# A nanobody against a HicA family toxin

The target was a HicA family toxin from a type II toxin-antitoxin system of a Phycisphaerales bacterium. The site spanned an arginine-rich helical face, neighbouring strands and loops.

Target sequence: MPLPKGLRPRQVVRALQRAGWTVARQAGGHLILSKPGRRPIPVPQHKTIKTGLLRRIIVEAGLTVDEFNDLR

Starting nanobody: QVQLVESGGGLVQAGGSLRLSCAASGYIDNFDNVGWFRQAPGKEREGVAAMLIDSGLLLYADSVKGRFTISRDKGKNTVYLQMDSLKPEDTATYYCAALEYDSSGYAYLHWGQGTQVTVSS

Predicted structure:
């Protein structure tokens, strides 16, 4: 399945929350999402999420693109 | 401005129960989600429970599933954490937190001041 384009931070954060991530803090224009046993994931709190960054977020969350799209 | 005030913490023996409350100054329905975090001395703050407001979906850390329950009271603009079967490992400062997006889509994370829960063996 193709990687979605033009996602806003709220859409990305929502999918990660449904995958068990929580917004643990804000720092430097980013929301910092955390999940026990995994490294924190920074998600920008503004503007459209670029495709390259989205790919990294999905991989760091331990998801496939299809799993991410099902959680959106 | 949004204010979150926790209450209900205290000292309890292992196996006991406590109910934490989080009173919000604004409408809880305006938040994207509301939840509870905890932090023990020398440890990182960790998520405990969350409620996604639009769907009603409830999320829990694995360590508290089956023992803790998040709920809300629309009439009093209050979120609760019912904590049953408490263990010494649950000892921490518990914080209420809310995620809000403004009209521009910027995220704001609001925190309460925290309430102490101490579980003795």
């Amino acid at each position: 399945m193709p990687l979605p384009k033009g996602l806003r931070p709220r859409q990305v954060v929502r999918a990660l929350q449904r995958a068990g991530w929580t917004v643990a803090r804000q720092a430097g224009g980013h929301l910092i999402l955390s999940k026990p046993g995994r490294r924190p994931i920074p998600v920008p709190q503004h503007k459209t999420i670029k495709t390259g960054l989205l790919r990294r977020i999905i991989v760091e969350a331990g998801l496939t693109v299809d799993e991410f799209n099902d959680l959106r | 401005q949004v204010q979150l005030v926790e209450s209900g913490g205290g000292l309890v023996q292992a196996g006991g129960s406590l109910r934490l409350s989080c009173a919000a100054s604004g409408y809880i329905d305006n938040f994207d989600n509301v939840g509870w975090f905890r932090q023990a001395p020398g440890k990182e703050r960790e998520g405990v429970a969350a409620m996604l407001i639009d769907s009603g979906l409830l999320l829990y850390a694995d360590s508290v599933k089956g023992r803790f329950t998040i709920s809300r009271d629309k009439g009093k603009n209050t979120v609760y954490l019912q904590m049953d079967s408490l263990k010494p490992e649950d000892t921490a400062t518990y914080y209420c937190a809310a995620l809000e997006y403004d009209s521009s889509g910027y995220a704001y994370l609001h925190w309460g001041q925290g309430t102490q829960v101490t579980v003795s063996s």

Residues were numbered sequentially along each chain, not by an antibody scheme. All structures and outcomes below were computed predictions, with no experimental test. Each mutant was built on the current lead, the best design up to that point, and compared with it.

## The target's arginine-rich helix

D32N+L109D in the binder was predicted to bind far more poorly than the starting design. Asp32 in CDR1 had formed salt bridges with target Arg10 and Arg14. Leu109 in CDR3 had rested against target Val23, Arg25 and Gln26, with a backbone hydrogen bond to Gln26. The mutant had no reliable pose. Neutralising the acid or charging the hydrophobic contact could each have been responsible.

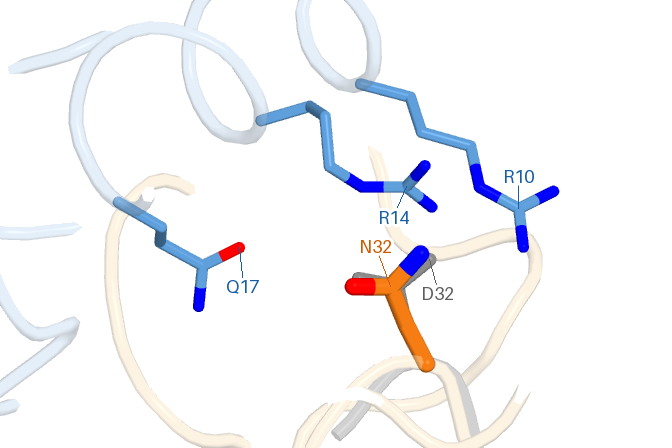
D32N overlaid on the earlier pose near target Arg10, Arg14 and Gln17, with the old side chain gray, the new one orange and target residues blue. Dashes in these pictures mark polar contacts in a single prediction; the discussion ignores those that don't recur across predictions.

For D32R+Y101S, the modelled outcome was looser binding, again without a trustworthy pose. Binder Arg32 would have brought positive charge toward the target's arginines, while serine removed the CDR3 ring that had lain against target Arg10. Their effects could not be separated.

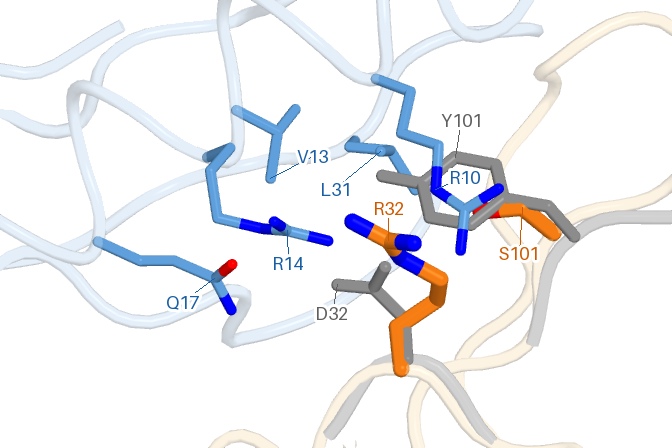
D32R+Y101S overlaid on the earlier pose, with target Arg10, Val13, Arg14, Gln17 and Leu31.

According to the prediction, D54Y+Y108Q made the binder better at holding the target, and it became the current lead. In CDR2, Asp54's salt bridge with target Arg14 gave way to Tyr54 packing against that arginine and hydrogen bonding to its backbone. Binder residue 108 only grazed target Gln26 before and after, and binder Leu59 lost contact with target Gln17. Aromatic rings pair well with arginine, so Tyr54 was the plausible contributor, though it was not tested alone.

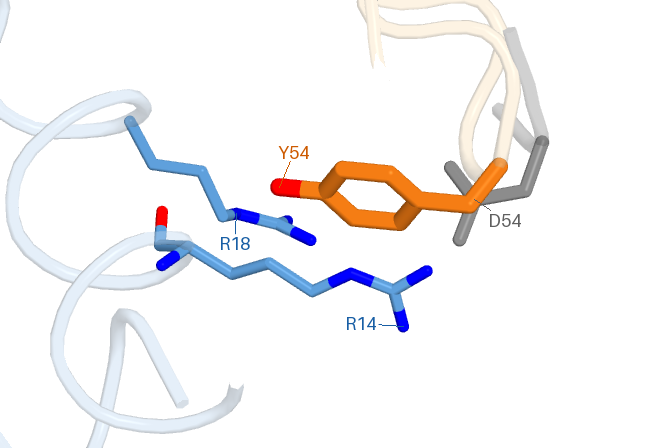
D54Y beside target Arg14 and Arg18.

The predicted call for L52R was sharply reduced binding. Leu52 in CDR2 had leaned on target Gln17, and no dependable pose emerged with arginine. A long cation was probably a poor fit so near target Arg14 and Arg18.

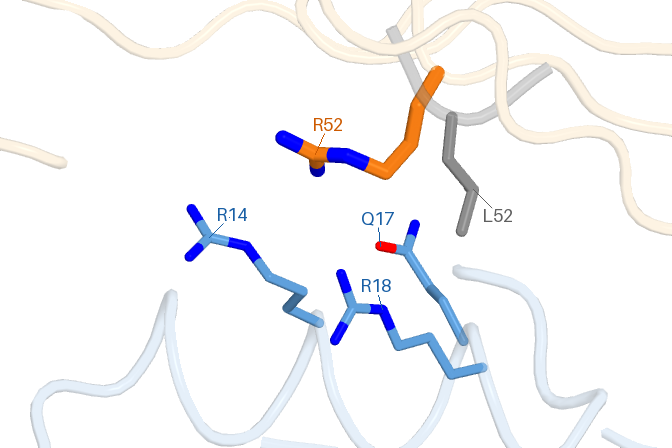
L52R with target Arg14, Gln17 and Arg18.

D32N+N33I was expected to bind far more weakly than the current lead and could not be placed with confidence. It removed both the charge behind binder Asp32's salt bridges and the amide through which binder Asn33 had hydrogen bonded to target Gln17. Either loss could have mattered.

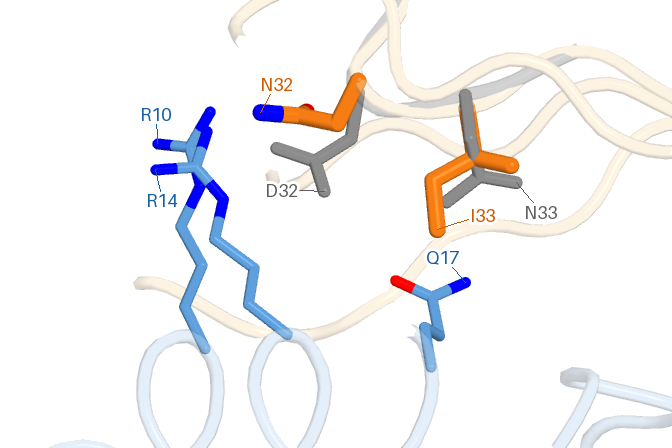
D32N+N33I overlaid on the earlier pose, with target Arg10, Arg14 and Gln17.

With Y101L, the computed outcome was a much looser binder whose pose was uncertain. This single substitution isolated the binder tyrosine lying on target Arg10. Leucine kept hydrophobic character but offered neither a flat aromatic face nor a hydroxyl, suggesting that hydrophobicity alone was not enough.

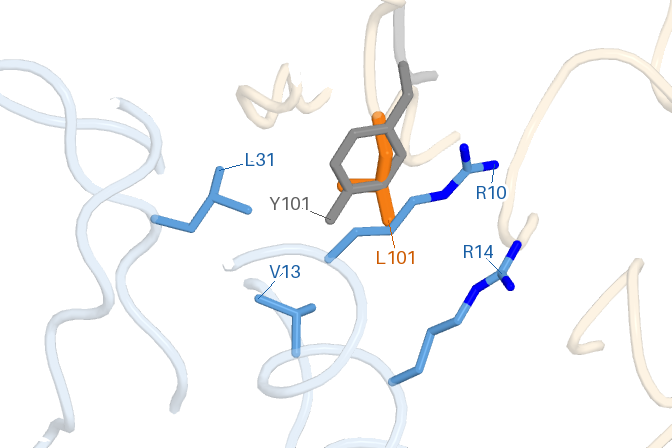
Y101L overlaid on the earlier pose, with target Arg10, Val13, Arg14 and Leu31.

## CDR3 and the target's loops

The prediction had I28T+Q108Y holding the target better, and this mutant became the current lead. Residue 28 in CDR1 made no consistent contact in either form. The restored Tyr108 packed against target His46, whereas Gln108 had only brushed target Gln26.

The pose also shifted. Framework Glu44 gained a salt bridge with target Arg25, and the backbones of binder Ser104 and Gly105 hydrogen bonded to target Arg8 and the Arg10 backbone, respectively. Binder Asp32 lost its bridge to target Arg10, binder Leu99 left target Val23, and binder Tyr106 left target Gln45. The gain may have reflected this whole rearrangement, and neither substitution could be credited alone.

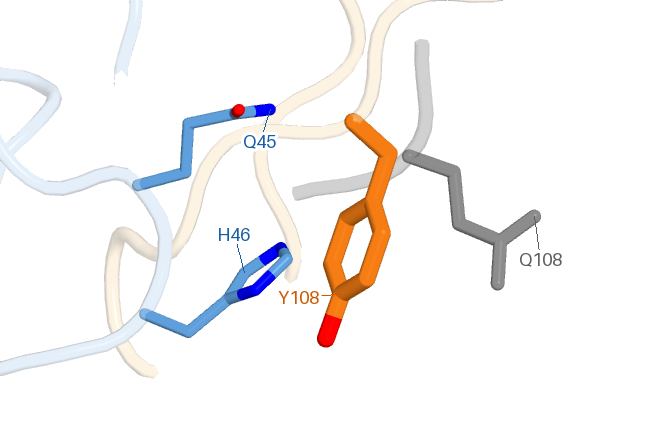
Q108Y near target Gln45 and His46, with the old binder overlaid on the new pose.

For Y54W+G105F, the predicted call was a large drop in binding, with no credible pose. Binder Tyr54 had covered target Arg14, and binder Gly105 had bonded to target Arg10 backbone to backbone. Phenylalanine may have obstructed that close approach, although the larger tryptophan could also have been at fault.

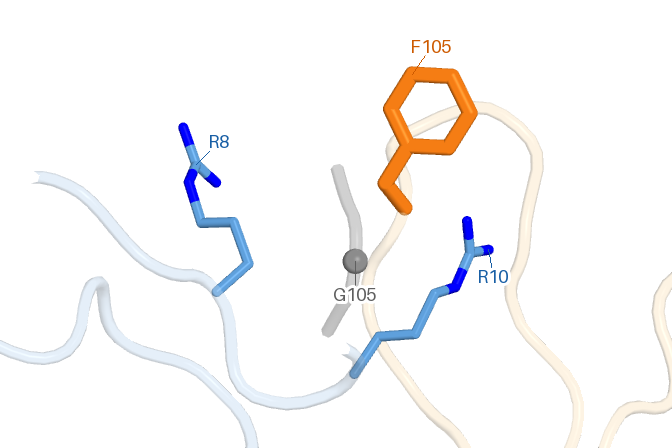
G105F overlaid on the earlier pose, with target Arg8 and Arg10.

A107T in the binder was predicted to bind far more poorly than the current lead. Ala107 had nestled against target Gln45, its backbone hydrogen bonding to Gln45 and His46. Threonine kept those bonds, traded the packing on Gln45 for a hydrogen bond, and reached target Pro9 and Leu31. The contacts did not explain the loss, though a branched, polar side chain may have crowded the spot.

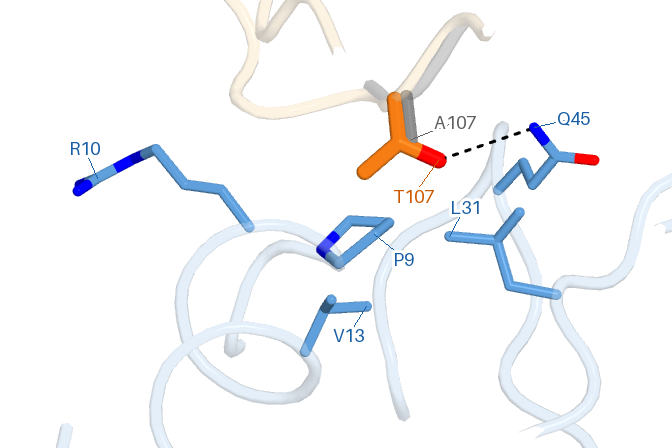
A107T among target Pro9, Arg10, Val13, Leu31 and Gln45.

L57Y+A107T came out much looser in the model. In CDR2, Tyr57 packed against target Arg18, where leucine had only skimmed Gln17 and Arg18. Binder Thr107 kept its backbone bonds and pressed on target Pro9, Arg10 and Leu31. Since A107T alone had been costly, Tyr57 evidently did not rescue it, and its own effect remained unknown.

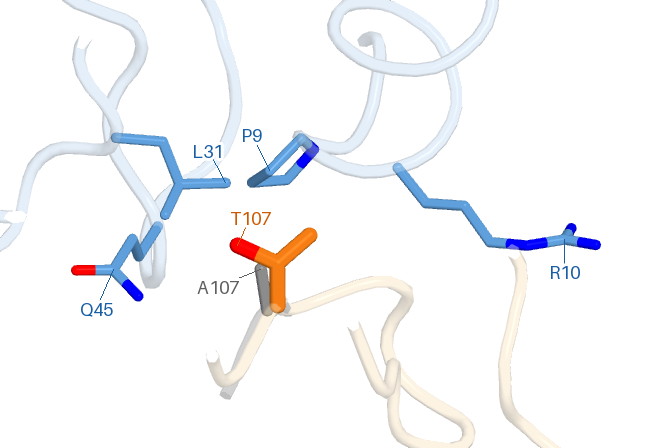
A107T with target Pro9, Arg10, Leu31 and Gln45.

## Around target Gln17

According to the prediction, N33T improved the binder's hold, and it was carried forward into the current lead. In the shifted pose, binder Asn33 had scarcely reached target Gln17, whereas Thr33 hydrogen bonded to it. The compact, hydroxyl-bearing side chain apparently suited the geometry better.

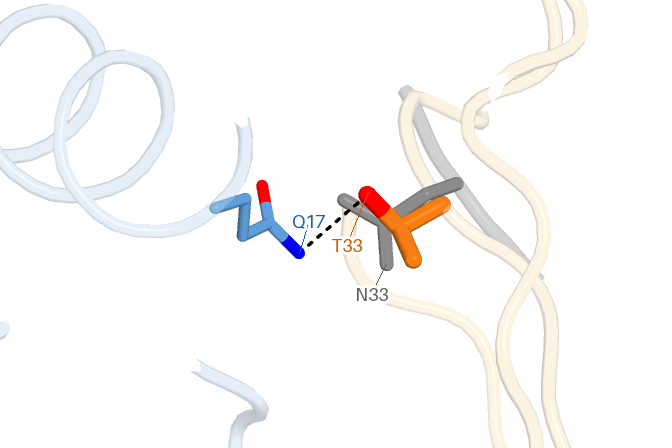
N33T beside target Gln17.

The predicted call for L52P+L109P was severely reduced binding, and no convincing pose was found. Binder Leu52 had contacted target Gln17, and binder Leu109 had sat against target Gln26 and Leu31. Proline shortens the side chain, restricts the backbone and removes its amide hydrogen, so either substitution could have disturbed packing or loop shape.

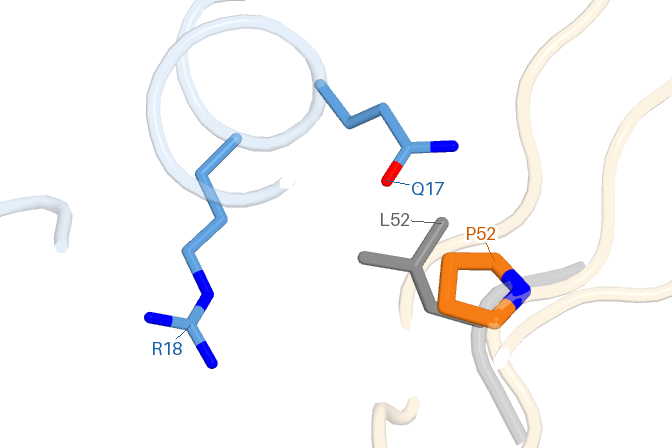
L52P overlaid on the earlier pose, with target Gln17 and Arg18.

## CDR3 beside target Pro9, His46 and Lys47

L52I+Y106T was expected to be a far poorer binder than the current lead. Binder Ile52 retained the contact with target Gln17. Binder Tyr106 had spanned target Pro9, His46 and Lys47, but threonine kept only His46 while adding a hydrogen bond to Arg8. Framework Gly47 lost its backbone bond to target Ala24, and binder Leu59 came away from target Gln17 and Gly20. The missing ring was a likely cause, though isoleucine was not cleared.

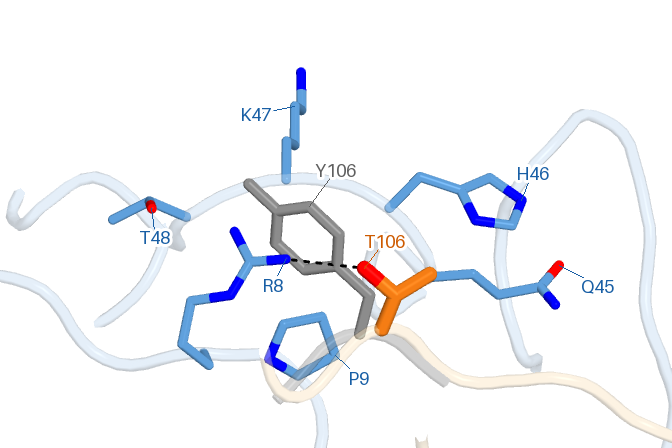
Y106T with target Arg8, Pro9, Gln45, His46, Lys47 and Thr48.

For Y106H+Y108Q, the computed outcome was much looser binding. Binder His106 packed only against target His46, and binder Gln108 left His46 to graze target Gln26. The pose moved, restoring starting contacts of binder Phe37 with target Thr22 and of binder Ala107 with target Gln26 and Leu31. The framework lost its links to target Val23, Ala24 and Arg25, suggesting that one or both tyrosines had supported the lead's pose.

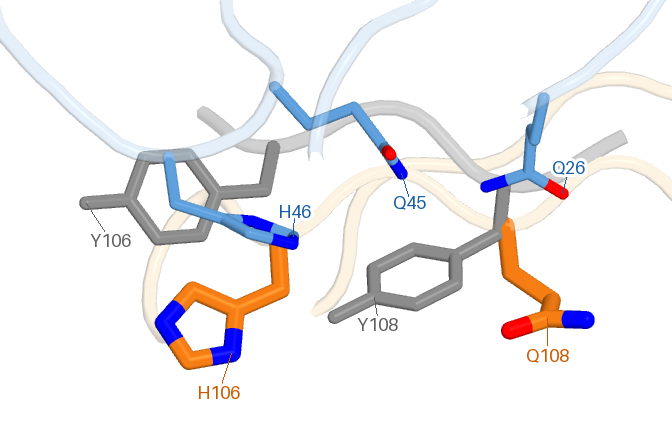
Y106H+Y108Q near target Gln26, Gln45 and His46, with the old binder overlaid on the new pose.

The prediction made Y106G far worse at holding the target. Without a side chain, binder residue 106 had only glancing contact with target Arg8, Pro9, Gln45 and His46. A new hydrogen bond from binder Ser104 to target Arg8 did not compensate, which pointed to the importance of the tyrosine's packing.

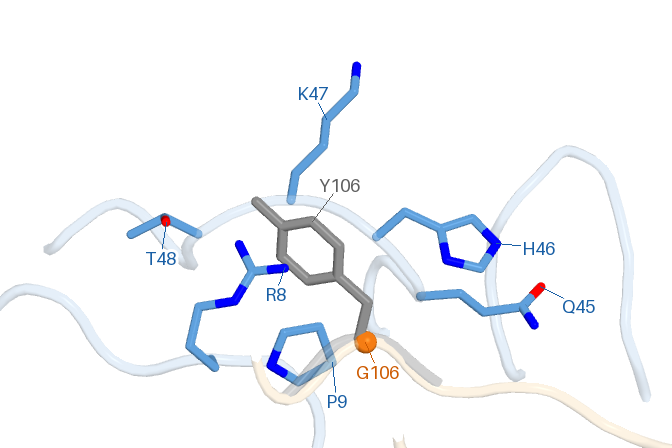
Y106G with target Arg8, Pro9, Gln45, His46, Lys47 and Thr48.

For Y106H alone, the predicted call was reduced binding. Histidine packed against target Pro9 and His46 and hydrogen bonded to the His46 backbone, but missed Lys47. Binder Ser103 gained a backbone bond to target Arg8, while the binder's Gly47 and Leu59 lost target Ala24 and Gly20, respectively. The smaller ring seemed a partial replacement. The loss was milder than with Y106H+Y108Q, implying that Tyr108 also contributed in this pose.

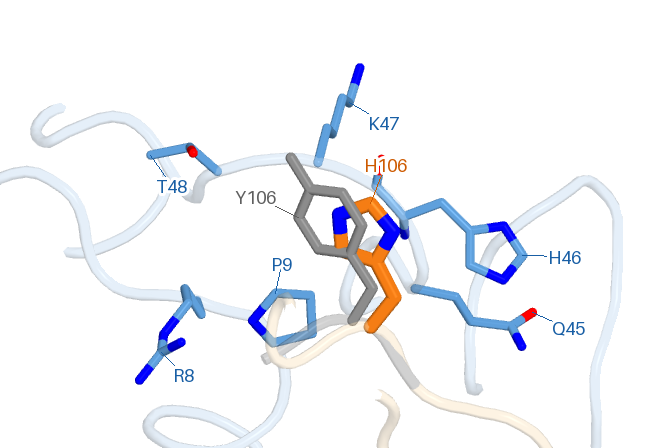
Y106H with target Arg8, Pro9, Gln45, His46, Lys47 and Thr48.

## The complex and the target's preferences

The best design carried I28T+N33T+D54Y, with position 108 back at its original tyrosine. It was predicted to bind far better than the start, with a confidently modelled interface.

Final nanobody: QVQLVESGGGLVQAGGSLRLSCAASGYTDNFDTVGWFRQAPGKEREGVAAMLIYSGLLLYADSVKGRFTISRDKGKNTVYLQMDSLKPEDTATYYCAALEYDSSGYAYLHWGQGTQVTVSS

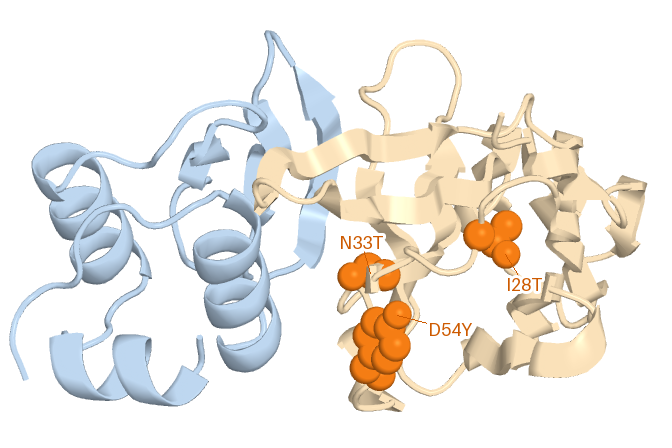
The whole final complex, with the target pale blue, the binder pale orange and side chains differing from the start as orange spheres.

The predictions favored a CDR3 with tyrosines at 101, against target Arg10, at 106, across target Pro9, His46 and Lys47, and at 108, against His46. They favored a small alanine at 107, whose backbone bonded to target Gln45 and His46. At target Gln17, they favored a hydrogen-bonding threonine at binder position 33 and leucine packing from 52.

Support was less direct for binder Asp32 opposite target Arg14, Gly105 at the target Arg10 backbone and Leu109 against target Gln26 and Leu31, since none was changed alone. Thr28 and Tyr54 arrived in improved pairs, but neither was among the final model's main contacts. Framework Phe37, Glu44 and Gly47 engaged the target's Val23–Arg25 strand and were never substituted.

The clearest things to avoid, by these predictions, were arginine at 52 near the positive helix, leucine at 101, threonine at 107 and a smaller side chain at 106.